Interviewer: What surface of the target does the binder cover?

Designer: The target is a RelE/ParE family toxin of a type II toxin-antitoxin system from Nitrososphaerota. The binder, an 89-residue minibinder, covers a strand and helix near its N-terminus and a neighboring helical patch. All structures and effects here come from computation, not experiment.

Interviewer: The target sequence is: MNEVKGGLKFMRFFGSLQKSDRFYKEIDSIPETVRDNPQIGDRIQYERIPKCYIAVYGIPNLFRVELSRGWRLVYSLTGKQDQKTIYILEIFDHKDYERRFRY

The starting binder is: MSKIEKKFLENVKKLEVAEALFEFLKLVSGGEAKKKIDEDGIITVSAIVEGKELKITYDEKTKKFSRNNKELFKKLLEENFSIVDFKKN

Folding the sequences together gives this model.
């Protein structure tokens, strides 16, 4: 029984989209997708995780899902097998992602 | 101090303090923040947020933080980094 929680930054962005938007529909599918398959995202190396994320969220890991037009969504996993909690933290366009996650 | 504040500041001590605080202030201000380390080992970071200056200091010798606006600091942590349950649409 996996569960999904959302960071306020993600929830605000998601709430700002019109439901008729194709992008809304793409993002709306993500919570169920990661709940059912938490390993769908690409793991971000710990050294590349922004230090403020580690400080604020206390997360052990971070994963990235690539979306349309170079947007990216990031989430973290905690918990036991079959009882994972997925934290969908933020969503970025290409430029904001590169600024946050320098590589 | 509140639970979220205590967690944040204790975690910052385990990291590169100046950079972690600077990244936090850049995030909550929308990208403009300042940082400096003076000759006494006092780290100061600041940004304008909601029309007010938020300044955070850390003394490397005493391992103590201070904030010029505790209510704004707490509010920004809660508004930007709170986690809520996600409901199906």
């Amino acid at each position: 029984m996996n569960e999904v929680k959302g960071g306020l930054k993600f929830m605000r962005f998601f709430g700002s989209l019109q439901k008729s938007d194709r992008f809304y529909k793409e993002i709306d599918s993500i919570p169920e997708t990661v709940r059912d398959n938490p390993q769908i995202g690409d793991r971000i190396q710990y050294e590349r995780i922004p230090k403020c994320y580690i400080a604020v969220y206390g997360i052990p890991n971070l994963f990235r899902v690539e979306l349309s037009r170079g947007w990216r969504l990031v989430y973290s996993l905690t918990g036991k097998q079959d009882q994972k909690t997925i934290y969908i933290l933020e969503i970025f366009d290409h430029k904001d992602y590169e600024r946050r996650f320098r590589y | 101090m509140s639970k979220i504040e205590k967690k944040f500041l204790e975690n910052v001590k385990k990291l590169e303090v100046a950079e972690a605080l600077f990244e936090f202030l850049k995030l909550v201000s929308g990208g403009e923040a300042k940082k400096k380390i003076d000759e006494d080992g006092i780290i100061t970071v600041s940004a304008i947020v909601e029309g007010k200056e938020l300044k955070i200091t850390y003394d490397e010798k005493t391992k103590k933080f201070s904030r010029n606006n505790k209510e704004l600091f707490k509010k920004l942590l809660e508004e930007n980094f709170s986690i809520v349950d996600f409901k199906k649409n």

Each variant mutates the best binder so far, the parent sequence. What does Lys7 to Trp do in the first helix?

Designer: Predicted affinity is much lower. Lys7 hydrogen-bonds to the backbone of target Tyr57, and a bulky ring may not fit there, but the variant has no reliable pose to show why.

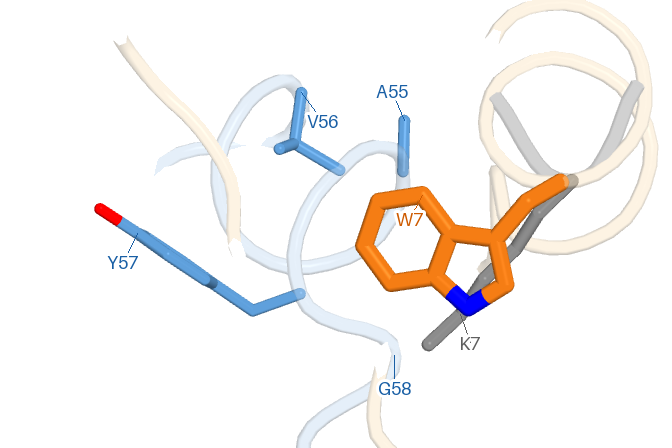
Lys7 to Trp, overlaid on the parent's pose near target Val56 and Tyr57, with the old side chain gray, the new orange and target residues blue. In every panel, a dashed line is a polar contact in that particular model; a bond that most other predictions lack is treated as absent in the text.

Interviewer: And Asn11 to Phe, one turn along?

Designer: That is computed to be unfavorable. Asn11 rests against target Ala55 and hydrogen-bonds to its backbone. Phenylalanine's side chain cannot make that bond, and its placement is uncertain.

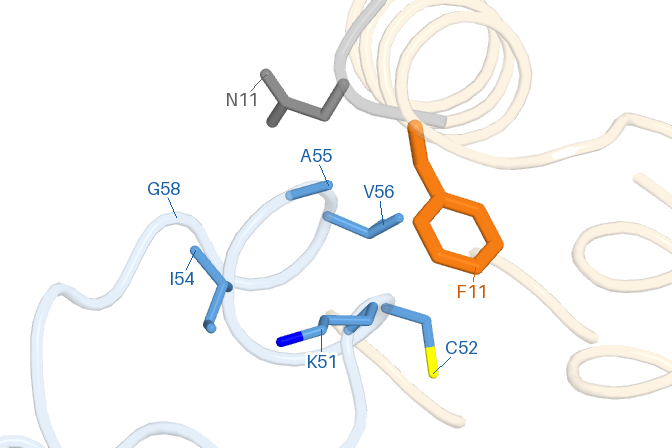
Asn11 to Phe beside target Ile54 and Ala55.

Interviewer: What about Phe8 to Trp, in the same helix?

Designer: It is expected to be a weaker binder. Both rings lie on target Ala55 and Val56, but binder Lys7 loses its hydrogen bond, so the larger ring may nudge the helix.

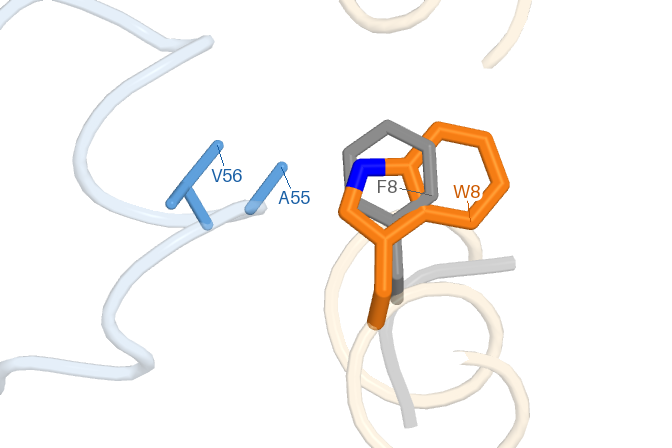
Phe8 to Trp with target Ala55 and Val56.

Interviewer: How does Glu23 to Met fare in the second helix?

Designer: Predicted affinity is higher, and this becomes the parent sequence. Glutamate hydrogen-bonds to the backbone of target Lys51 and Cys52, whereas methionine packs against both and Pro50. Binder Asn80 gains a hydrogen bond to target Lys9, and binder Ile83 reaches target Gly6, though Lys7's bond disappears. The added contact may outweigh the lost bonds.

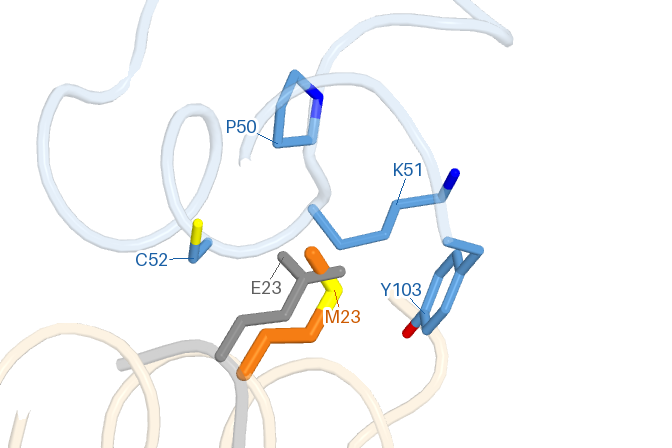
Glu23 to Met near target Pro50, Lys51 and Cys52.

Interviewer: Suppose Lys7 to Glu comes with Leu15 to Trp?

Designer: The pair is computed to be strongly unfavorable. Lys7 now only grazes target Tyr57, while Leu15, in a loop, sits on target Ile54 and Ala55. With two mutations and no dependable pose, the cause stays open.

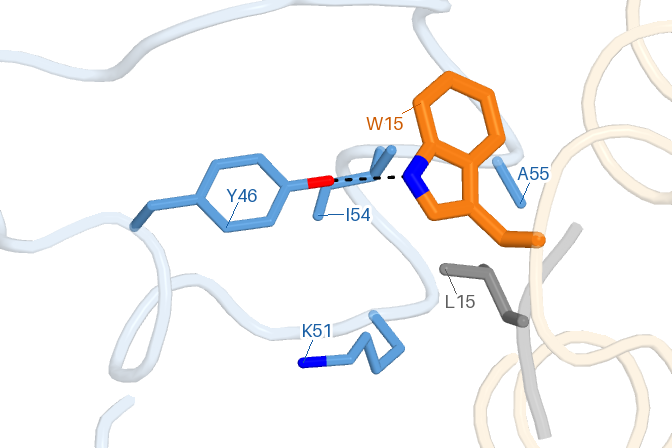
Leu15 to Trp near target Lys51, Ile54 and Ala55.

Interviewer: What of Ser82 to Gly, in the loop before the binder's last strand?

Designer: Predicted affinity is far lower. The backbone hydrogen bond with target Leu8 survives, but packing against that leucine goes, as does binder Phe24's contact with target Val56. Glycine has no side chain and may also loosen the loop.

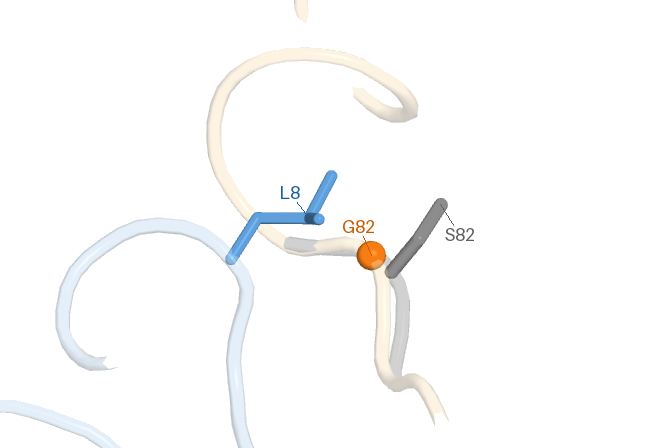
Ser82 to Gly beside target Leu8.

Interviewer: And Asn11 to Val?

Designer: A much weaker binder is expected, with no trustworthy pose. Like phenylalanine, valine cannot replace the hydrogen bond to target Ala55, suggesting that this position needs a polar group.

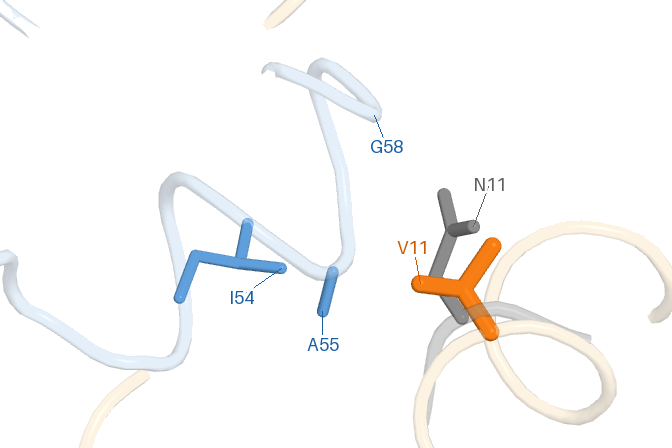
Asn11 to Val near target Ile54 and Ala55.

Interviewer: What happens with Leu9 to Phe in the first helix?

Designer: It is computed to be favorable and joins the parent sequence. Neither side chain steadily touches the target, so the effect is presumably indirect. Binder Phe86 trades target Gly6 for Phe14, and binder Asp85 no longer sits near the like charge of target Glu3.

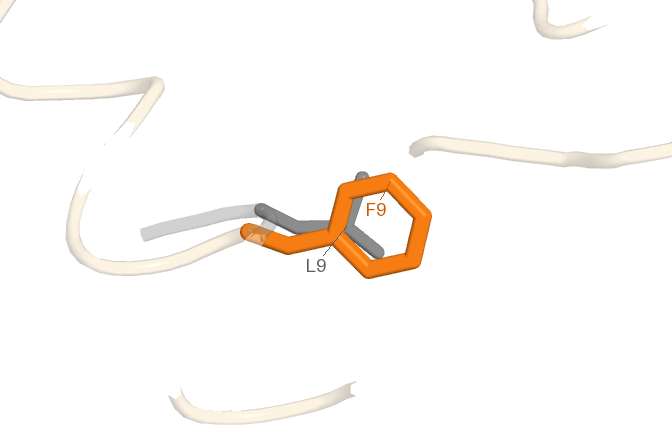
Leu9 to Phe, with no target residue close enough to draw.

Interviewer: How about Glu78 to Asp with Phe81 to Leu, in the third helix?

Designer: Predicted affinity is much lower. Glu78 only brushes target Leu8, but Phe81 lies against target Lys9, Val56 and Tyr57. Losing that ring is the likelier cause, although neither mutation is isolated and the pose is unreliable.

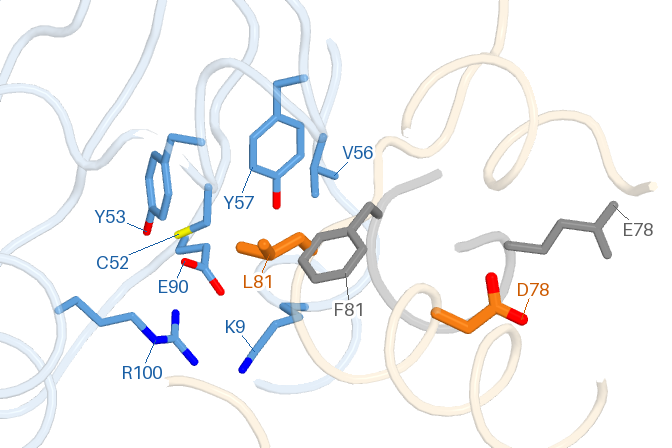
Phe81 to Leu and Glu78 to Asp, with target Lys9, Val56 and Tyr57.

Interviewer: And Met23 to Trp with Glu78 to Gln?

Designer: This variant is expected to be a weaker binder. Methionine's packing on target Pro50 and Lys51 gives way to glancing contact with Cys52 and Tyr103, so tryptophan may fit poorly. Position 78 skims target Leu8 either way.

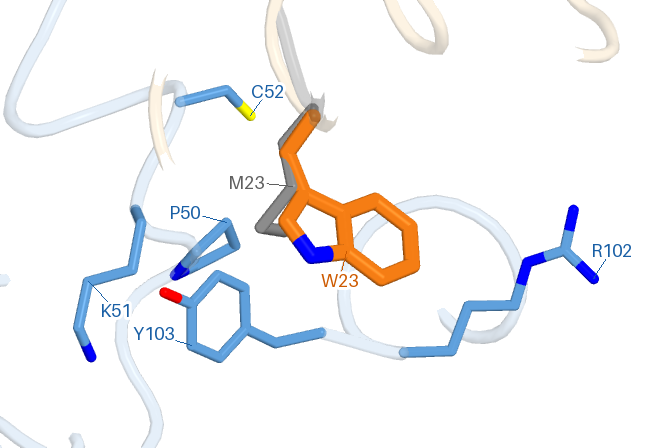
Met23 to Trp among target Pro50, Lys51, Cys52 and Tyr103.

Interviewer: What do Phe24 to Val and Phe86 to Arg do together?

Designer: They are computed to be unfavorable. In the second helix, Val24 keeps target Val56 and adds Cys52. In the binder's tail, Arg86 keeps target Val4, Lys5 and Pro31 but loses Phe10, Met11 and Phe14. That greasy cluster probably prefers a ring to a charge, though both mutations could contribute.

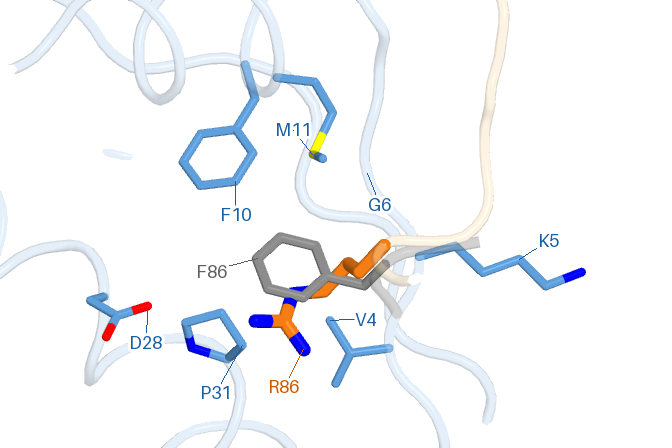
Phe86 to Arg near target Val4, Phe10, Met11 and Pro31.

Interviewer: What about Val12 to Ala in the first helix?

Designer: Predicted affinity is lower. Either residue scarcely reaches target Ala55. The binder gains packing on target Lys51 and Cys52 while its Phe86 loses target Phe14, so the contacts give no clear explanation.

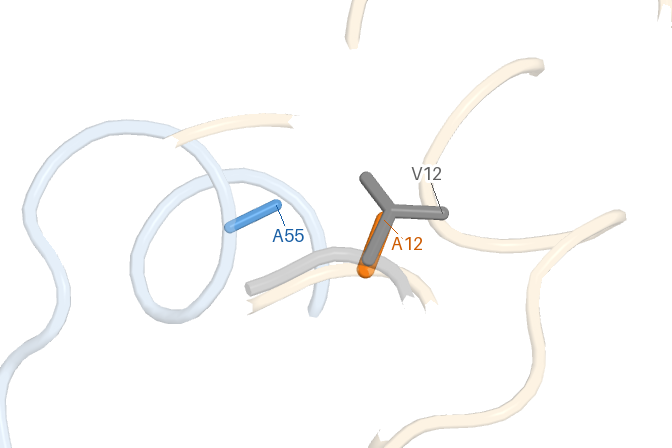
Val12 to Ala beside target Ala55.

Interviewer: And Met23 to Glu with Val45 to Ala?

Designer: A stronger binder is expected, and both mutations enter the parent sequence. The restored glutamate gives up packing on target Pro50 and Lys51 and forms a salt bridge with Arg102, absent in the starting design. Binder Asn80 loses its hydrogen bond. Position 45, in the second strand, makes no lasting target contact but might alter how the binder settles, so neither mutation gets sole credit.

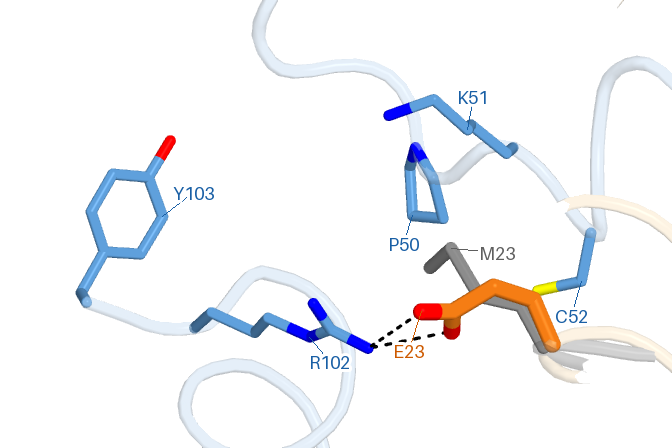
Met23 to Glu near target Lys51, Cys52 and Arg102.

Interviewer: How does Leu27 to Ile fare alongside Ser82 to Gly?

Designer: The combination is computed to be very unfavorable. In the second helix, isoleucine meets target Cys52 and Arg100 just as leucine does. Gly82 loses packing on target Leu8, and binder Phe24, Phe81 and Ile83 each lose a contact, apparently outweighing gains around target Lys51 and Ala55.

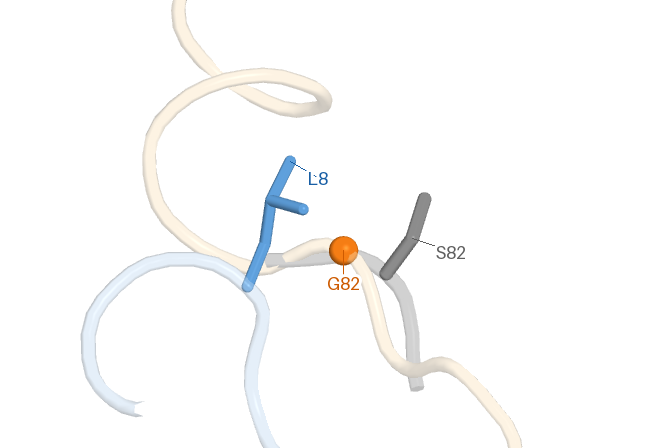
Ser82 to Gly and target Leu8, in the variant with Ile27.

Interviewer: And Glu16 to Asp with Ser82 to Gly?

Designer: Predicted affinity is lower. Loop position 16 has no consistent target contact with either acid. Packing on target Leu8 goes again, along with Ile83's contact with target Gly6, while binder Glu23 gains bonds to the target backbone.

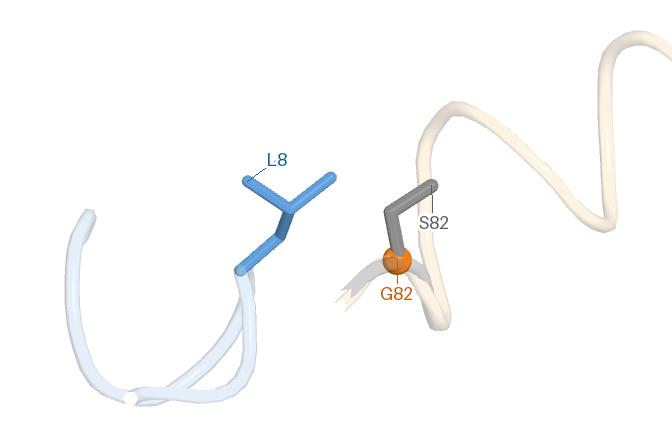
Ser82 to Gly and target Leu8, in the variant with Asp16.

Interviewer: What if Val12 to Ala accompanies Ser82 to Gly?

Designer: That is expected to be a far weaker binder. Ala12 still hardly touches target Ala55, and the same packing on target Leu8 and Gly6 disappears, despite new hydrogen bonds from binder Lys7 and Glu23. Each mutation is predicted to be unfavorable alone, so their costs may add.

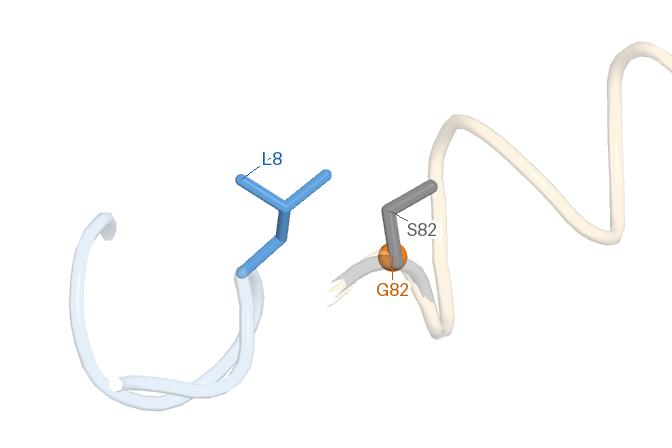
Ser82 to Gly and target Leu8, in the variant with Ala12.

Interviewer: And Ser82 to Gly alone in this parent sequence?

Designer: It is computed to be unfavorable. The backbone bond holds, but packing on target Leu8 and Gly6 is lost. Since this happens without a second mutation, serine's small side chain appears to help seat the adjoining strand.

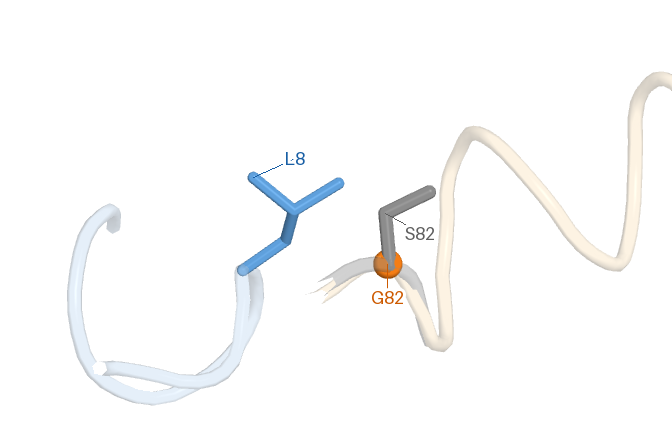
Ser82 to Gly next to target Leu8.

Interviewer: Which design comes out best overall?

Designer: The one carrying Leu9 to Phe and Val45 to Ala, with glutamate back at 23. Its modelled interface is confident and its predicted affinity is much higher than at the start, although neither new side chain steadily touches the target.

Its sequence is: MSKIEKKFFENVKKLEVAEALFEFLKLVSGGEAKKKIDEDGIITASAIVEGKELKITYDEKTKKFSRNNKELFKKLLEENFSIVDFKKN

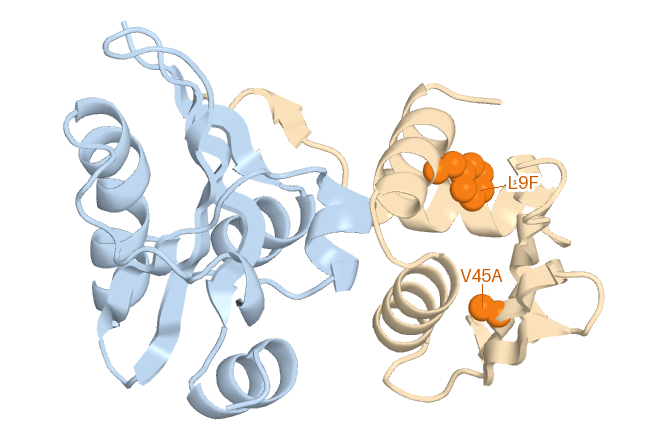
The final complex, target pale blue and binder pale orange, with side chains that differ from the start as orange spheres.

Interviewer: So what does this target want from a binder?

Designer: The predictions favor backbone pairing from binder Ser82 and Val84 to target Leu8 and Gly6, with serine's side chain retained. They favor hydrophobic residues alongside: Phe81 and Ile83 against target Tyr57, and Phe86 against target Phe10, Met11 and Phe14.

On the helical patch, they favor binder Phe8, Leu15, Phe24 and Leu27 covering target Cys52 and Ile54 to Val56, with polar Asn11 bonding to the exposed backbone. At the edges, binder Glu23, Asp85 and Lys88 pair with target Arg102, Lys5 and Asp28, although methionine also suits position 23.

They argue against glycine at binder position 82, alanine at 12, nonpolar replacements at 11 and tryptophan at 7 or 8. Less certainly, because these come in pairs, they disfavor tryptophan at 15 or 23 and losing the rings at 81 and 86.